# Side-chain replacements in a minibinder against a bacterial putative endonuclease

The target was a putative endonuclease from bacteria.

Target sequence: MAFYVYMLECADKSLYTGFTDDLEKRLASHNAGEGAKYTRSRGPCRLVYAEAFDTKHEALSREWHIKHTMSRNEKLKMIDDSNNILKK

Starting binder sequence: SRKEKRRRYFFEVMDALDTLKEAIEAGPEVTIKEIDARFEFIEALFKKYKKYFKPSQIRKIKRKIRENRKLYKKMKKKRKREKKAKKNQ

Folding the sequences together gives this model.
């Protein structure tokens, strides 16, 4: 069973970082406009980054790091990173 | 330094508590599994870093955990009522 950290790019170009145990369900919810409060009013969002972890603790630590310690430029560089499972 | 570590770790725990509150308030799209995972993560962080905190910081963290547990209980009751109402239609 895997846990995921992901980033969405929304219509206003903002980057949203999230955690989920079900990436497909979470993305469908965001695309339907039912995502987290932060993303509801920002229009359609597209998935630009995903990273899989074996444990929820590792994933949540990663989510926190991305969300609170990384600059926008560092986040944009992640999109092309080898850790991004969307690029494989 | 120990003082810098205390400040950083306290910020990390408090920030995780704020994120947990946001997740609880986000609505039905956030799963119970996700919220439970976030509580477990915070409890693990608190246990790991507790030795660095002043008593006042420990009291504040415990209070915020209790507040989030109350909020979560309310949210679960609301989801049960909504699920029951939908099933009865």
């Amino acid at each position: 069973m895997a846990f995921y950290v992901y980033m969405l790019e929304c219509a206003d170009k903002s980057l949203y970082t999230g955690f989920t145990d079900d990436l497909e369900k979470r993305l469908a919810s965001h695309n339907a406009g039912e995502g987290a409060k932060y993303t509801r009013s920002r229009g359609p969002c597209r998935l630009v980054y995903a990273e899989a972890f074996d444990t929820k603790h590792e994933a949540l630590s990663r989510e926190w790091h991305i969300k609170h310690t990384m600059s926008r430029n560092e986040k944009l560089k992640m999109i092309d990173d080898s850790n991004n499972i969307l690029k494989k | 330094s120990r003082k810098e570590k205390r400040r950083r770790y306290f910020f990390e725990v408090m920030d995780a508590l704020d994120t947990l509150k946001e997740a609880i308030e986000a609505g039905p799209e956030v799963t119970i599994k996700e919220i439970d995972a976030r509580f477990e993560f915070i409890e693990a962080l608190f246990k790991k870093y507790k030795k660095y905190f002043k008593p006042s910081q420990i009291r504040k963290i415990k209070r915020k955990i209790r507040e989030n547990r109350k909020l979560y209980k309310k949210m679960k009751k609301k989801r049960k009522r909504e699920k029951k109402a939908k099933k009865n239609q």

All structures were computed rather than measured, as was every judgement that affinity rose, fell or held steady.

## 1. Positions 12, 16, 29 and 38

The starting binder, which had no reliable placement on the target and thus no assignable contacts, was the initial reference (the best design so far). Its first replacements were Glu12 to Leu, Ala16 to Ile, Glu29 to Lys and Arg38 to Val. Predicted affinity fell. Placement remained uncertain, leaving the loss unexplained.

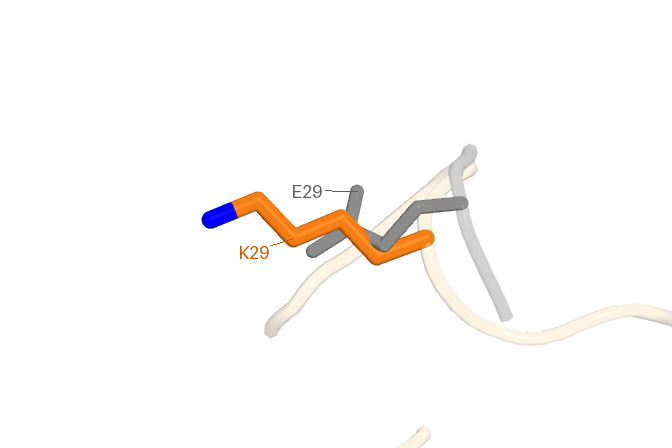
Glu29 to Lys, with the old side chain gray and the new one orange; target residues, blue elsewhere, are too distant to be drawn. Throughout, dashed lines are the polar contacts of just the one model drawn; a bond that most other predictions lack is treated as absent in the text.

## 2. Positions 12 and 30

Glu12 to Leu, in the binder's first helix, was paired with Val30 to Ala in the following loop. Predicted affinity was essentially unchanged, and neither was kept. Leu12 lay against target Trp64 and Ala30 grazed target Arg26, without evident benefit.

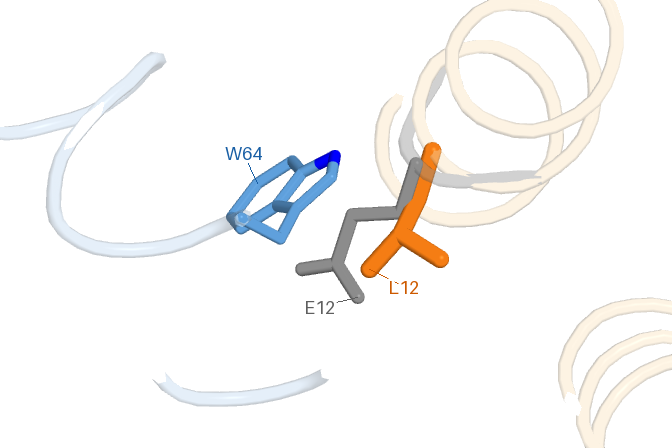
Glu12 to Leu beside target Trp64.

## 3. Positions 12 and 34

Glu12 to Arg reversed a charge in the first helix, while Glu34 to Val removed one from the second. The pair lowered predicted affinity, and no dependable binding mode emerged to show why.

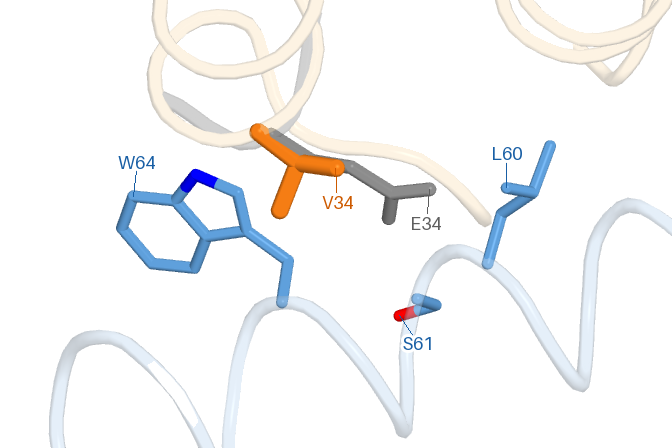
Glu34 to Val, overlaid, with target Leu60, Ser61 and Trp64.

## 4. Positions 19 and 41

The first helix gained an aromatic ring through Thr19 to Tyr, and the second lost one through Phe41 to Val. Predicted affinity fell below that of the reference. Neither new residue could be assigned a partner.

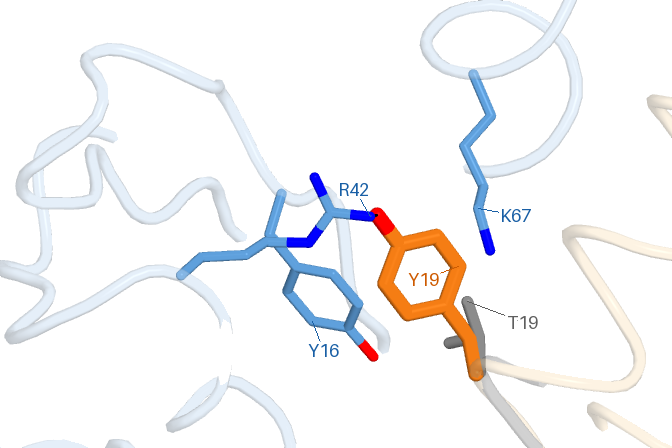
Thr19 to Tyr, overlaid, with target Tyr16, Arg42 and Lys67.

## 5. Positions 29, 34, 37 and 38

This design combined Glu29 to Phe in the loop with Glu34 to Asp, Ala37 to Arg and Arg38 to His in the second helix. A fall in predicted affinity followed, with the complex too uncertain to interpret.

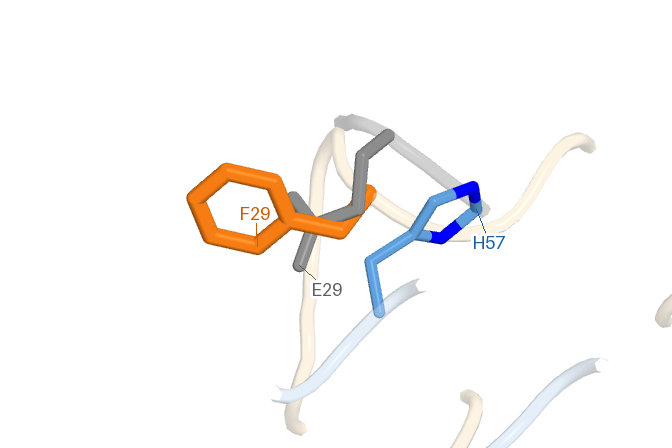
Glu29 to Phe, overlaid, with target His57.

## 6. Positions 12 and 16

Glu12 to Trp and Ala16 to Ile made the first helix more hydrophobic. Predicted affinity stayed about level, so the reference stood. Both new side chains rested on target Trp64; as in design 2, nonpolar contact with that ring appeared insufficient for a gain.

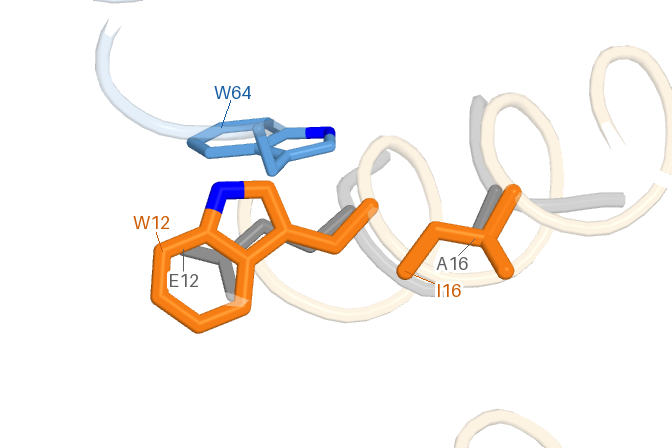
Glu12 to Trp and Ala16 to Ile beside target Trp64.

## 7. Positions 26, 34, 37 and 41

Ala26 to Ser, late in the first helix, accompanied Glu34 to Asp, Ala37 to Ile and Phe41 to Ala in the second. Predicted affinity dropped. Without a settled orientation, no single replacement could be blamed.

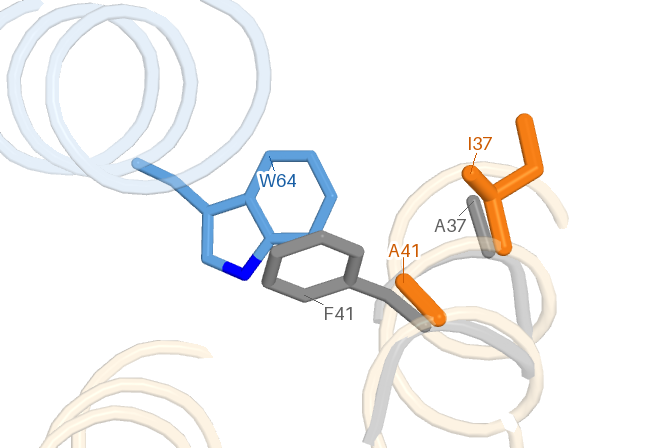
Phe41 to Ala and Ala37 to Ile, overlaid, with target Trp64.

## 8. Positions 11, 26, 29 and 37

The binder next received Phe11 to Leu, Ala26 to Pro, Glu29 to His and Ala37 to Ser. There was no appreciable change in predicted affinity, and the set was not retained. Its contacts remained unresolved.

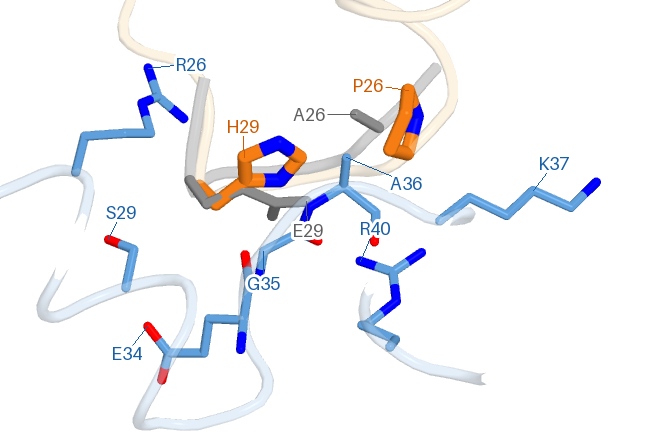
Glu29 to His and Ala26 to Pro near target Arg26, Glu34 and Arg40.

## 9. Positions 15 and 37

Asp15 to Ala and Ala37 to Arg, one in each helix, made the binder more positive. Predicted affinity declined, and the model offered no trustworthy contacts to account for it.

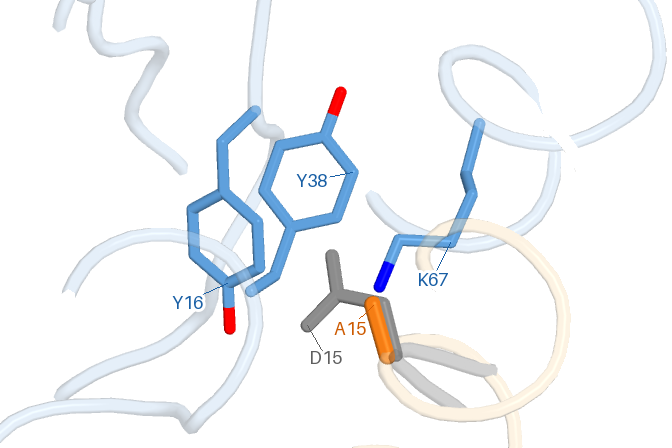
Asp15 to Ala, overlaid, with target Tyr16, Tyr38 and Lys67.

## 10. Positions 11, 26, 29 and 41

Phe11 to His, Ala26 to Lys, Glu29 to Leu and Phe41 to Leu spanned both helices and the loop. Together they reduced predicted affinity, for reasons the uncertain structure could not reveal. The starting binder remained the reference.

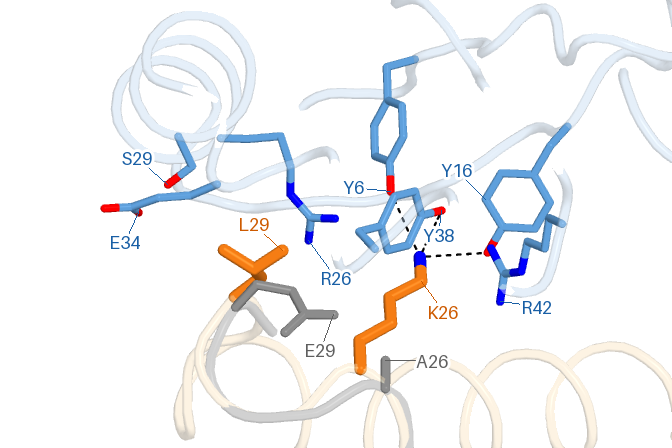
Glu29 to Leu and Ala26 to Lys near target Tyr16, Arg26 and Glu34.

## 11. Positions 15 and 29

Asp15 to Ser removed a negative charge from the first helix, and Glu29 to Asp shortened an acidic loop residue. Neither original residue had an established partner. Predicted affinity rose sharply, and this design became the reference.

Ser15 formed a hydrogen bond with target Trp64 and lay against target His68, while Asp29 joined target Arg26 through a backbone hydrogen bond. A small, neutral hydroxyl group plausibly suited the two rings better than a carboxylate, which is costly to withdraw from water. The two replacements were not tested separately, however.

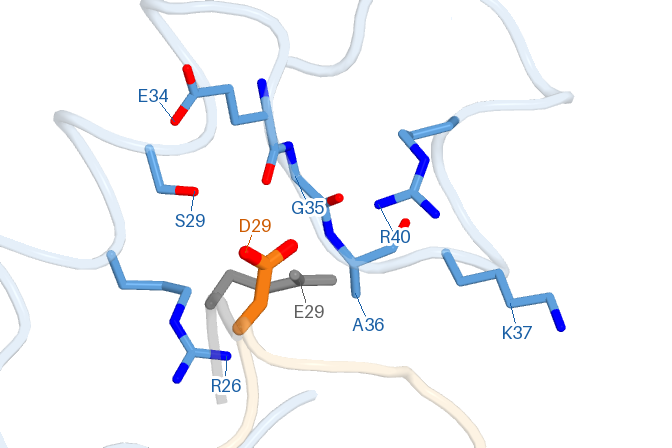
Glu29 to Asp near target Arg26, Ser29 and Glu34.

## 12. Positions 15, 26, 31 and 41

The replacements were Ser15 to Thr, Ala26 to Glu, Thr31 to Asn and Phe41 to His. In the reference, Ser15 engaged target Trp64 and His68, Ala26 and loop residue Thr31 had no consistent partners, and Phe41 covered target His57, Leu60 and Ser61. Predicted affinity rose, and all four were carried forward.

Thr15 preserved the serine's interactions. Glu26 formed a salt bridge with target Arg26, a hydrogen bond with target Tyr16 and a backbone hydrogen bond with target Arg40, while lying along the target loop at Gly35 and Ala36. Asn31 only brushed target Arg26. His41 stayed against target His57 and Leu60 and added a hydrogen bond to the former.

Elsewhere, binder Glu40 settled against target Lys56, while the backbone hydrogen bonds from Glu12 to target Trp64 and from Asp29 to target Arg26 disappeared. The new polar pairings at 26 and 41 probably outweighed these losses, although neither was isolated.

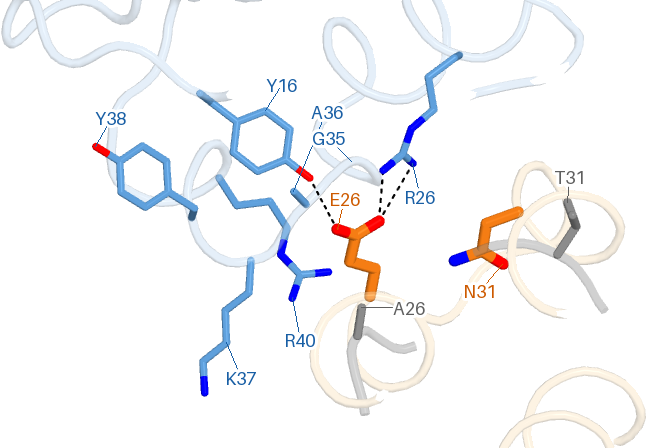
Ala26 to Glu and Thr31 to Asn with target Tyr16, Arg26, Gly35, Ala36 and Arg40.

## 13. Positions 12, 30, 31 and 40

This design introduced Glu12 to Lys, Val30 to Phe, Asn31 to Ile and Glu40 to Gln. The old residues had respectively touched target Trp64, touched target Ser29, grazed target Arg26 and formed a salt bridge with target Lys56. Predicted affinity fell steeply.

The binder could no longer be placed reliably. Neutral glutamine could not sustain the salt bridge, and bulkier loop residues may have disturbed the fit, but these effects were confounded with the charge reversal at 12.

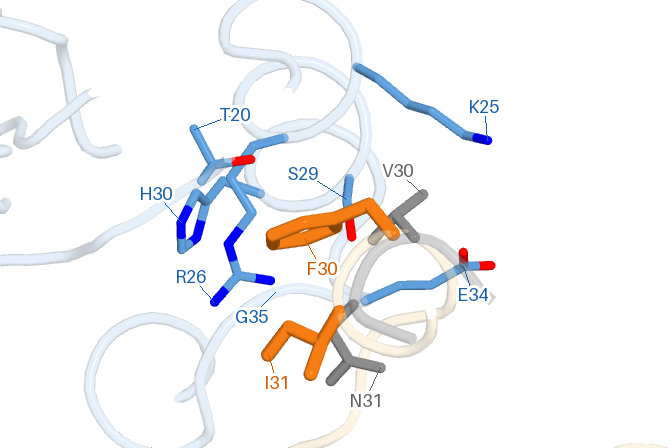
Val30 to Phe and Asn31 to Ile, laid onto the reference pose, near target Thr20, Arg26 and Ser29.

## 14. Positions 12 and 26

Glu12 to Met altered a neighbor of target Trp64, and Glu26 to Ala shortened the residue that engaged target Tyr16, Arg26, Gly35, Ala36 and Arg40. The fall in predicted affinity was large, and no clear binding mode survived. Loss of the carboxylate paired with target Arg26 was a likely cause, although the methionine may have contributed.

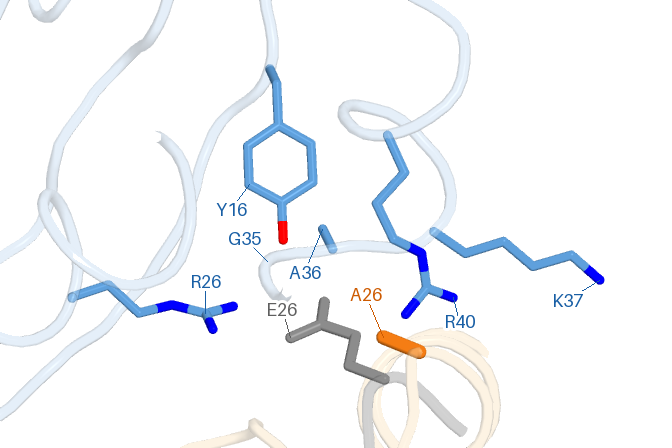
Glu26 to Ala, laid onto the reference pose, with target Tyr16, Arg26 and Arg40.

## 15. Positions 12 and 29

Glu12 to Gln and Asp29 to His removed two negative charges. Glu12 had rested on target Trp64, whereas Asp29 no longer had a regular partner. Predicted affinity rose, making this design the reference.

Gln12 remained on target Trp64, and His29 reached target Glu34, although the binder's own Glu34 lost a salt bridge to target Arg26. Histidine may have been easier than aspartate to accommodate beside an acidic residue, but its share of the gain could not be separated from the glutamine's.

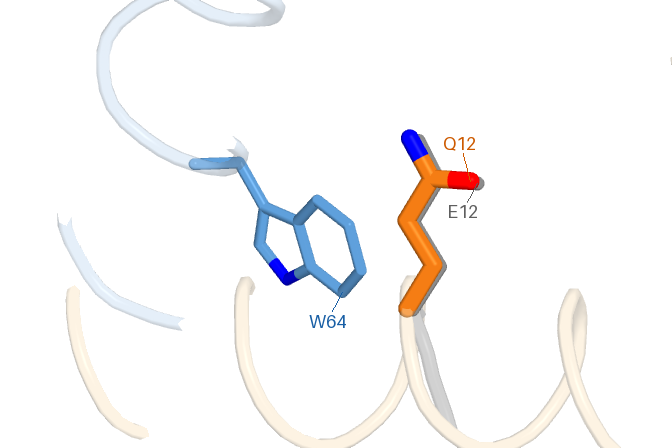
Glu12 to Gln beside target Trp64.

## 16. Positions 12 and 26

Gln12 to Tyr was combined with Glu26 to Ala. The glutamine had touched target Trp64, and the glutamate target Arg26, Gly35, Ala36 and Arg40. Predicted affinity dropped sharply, and the binder's orientation became uncertain.

Two large losses now shared Glu26 to Ala, strengthening the case for its salt bridge. Both also changed position 12, however, and design 11 had adopted a defined pose with Ala26, so any dependence on glutamate probably reflected the surrounding sequence.

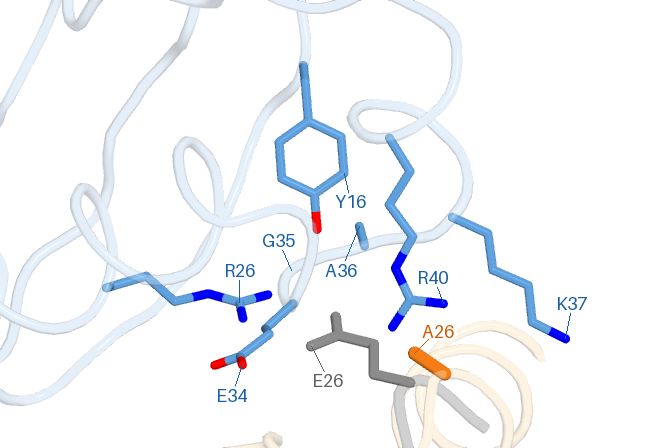
Glu26 to Ala, laid onto the reference pose, with target Arg26, Gly35, Ala36 and Arg40.

## 17. Positions 12 and 38

Gln12 to Trp, next to target Trp64, accompanied Arg38 to Ala. The arginine had lain across target Phe19 and Leu60 and formed a salt bridge with target Glu63. Predicted affinity fell far below that of the reference.

No new contacts could be trusted. Alanine offered neither the arginine's long nonpolar stem nor its charged tip, and since Trp12 had been tolerated in design 6, albeit in another background, the truncation seemed the likelier cause.

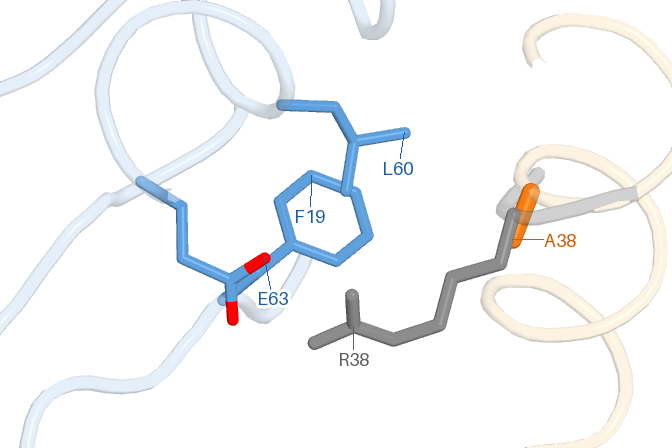
Arg38 to Ala, laid onto the reference pose, with target Phe19, Leu60 and Glu63.

## 18. Positions 37 and 38

Ala37 to Gly and Arg38 to Thr altered adjacent residues of the second helix. The alanine had touched target Phe19 and Lys56, and the arginine target Phe19, Leu60 and Glu63. Predicted affinity fell heavily, leaving no dependable pose.

This again implicated the loss of Arg38. Glycine also removed a contacting methyl group, however, and both new residues generally favor helices less than those they replaced.

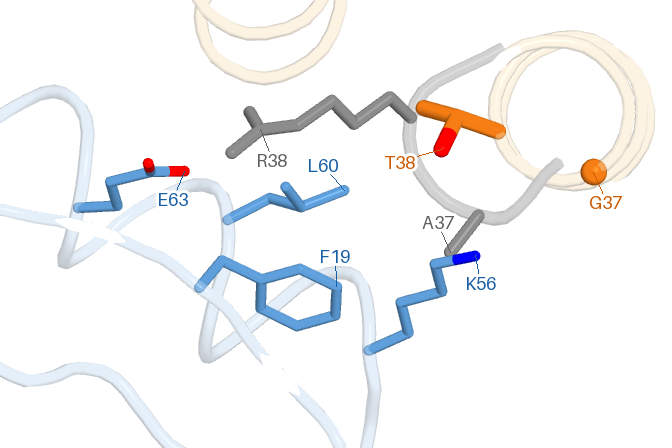
Arg38 to Thr and Ala37 to Gly, laid onto the reference pose, with target Phe19, Lys56, Leu60 and Glu63.

## 19. Positions 11, 26, 37 and 44

The replacements were Phe11 to Leu, Glu26 to Asn, Ala37 to His and Ala44 to Val. Phe11 had rested on target Trp64, Glu26 had paired with target Arg26, Ala37 had touched target Phe19 and Lys56, and Ala44 had skimmed target His57. Predicted affinity fell, and the reference was retained.

Leu11 made no persistent contact, Asn26 exchanged the glutamate's interactions for a hydrogen bond to the backbone of target Lys37, and binder Asn31 lost a hydrogen bond to target Asp21. His37 additionally reached target Phe3, and Val44 met target His57 more fully, but these gains apparently did not compensate.

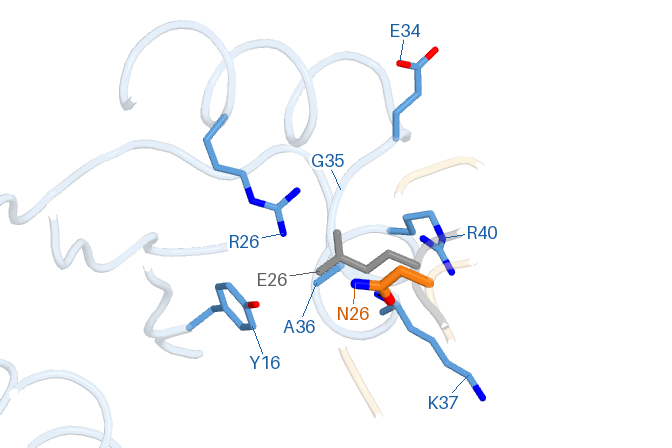
Glu26 to Asn with target Tyr16, Arg26, Lys37 and Arg40.

## The preferred design and its interface

Design 15 was the best overall, with predicted affinity far above that of the starting binder. It carried Glu12 to Gln, Asp15 to Thr, Ala26 to Glu, Glu29 to His, Thr31 to Asn and Phe41 to His, and its interface was modelled with confidence.

Final binder sequence: SRKEKRRRYFFQVMTALDTLKEAIEEGPHVNIKEIDARFEHIEALFKKYKKYFKPSQIRKIKRKIRENRKLYKKMKKKRKREKKAKKNQ

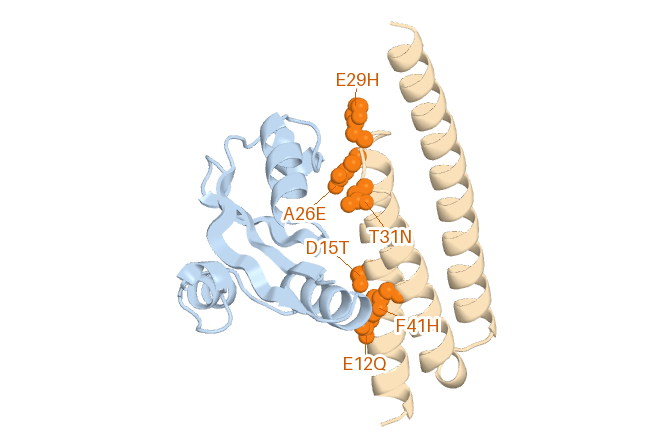
The whole final complex, with the target pale blue, the binder pale orange and side chains that differ from the start as orange spheres.

In the binder's first helix, the predictions favored a small hydroxyl-bearing residue at 15, against target Trp64 and His68, with Phe11 and Gln12 also meeting the tryptophan. Glutamate at 26 complemented target Arg26. In the loop, polar His29 and Asn31 met target Glu34 and Asp21, respectively.

In the second helix, the predictions favored arginine at 38, spanning target Phe19, Leu60 and Glu63, with alanine beside it at 37. An acid at 40 paired with target Lys56, and a hydrogen-bonding ring at 41 with target His57. Binder Lys33 and Glu34 completed the surface through a salt bridge to target Asp21 and a hydrogen bond to target Thr20.

Because replacements always came in groups, these preferences remained inferences. The predictions argued most strongly against removing Glu26 or Arg38 from the established interface, and more tentatively against bulky hydrophobic loop residues or a neutral residue at 40. No design with a large hydrophobic side chain at 12 raised predicted affinity.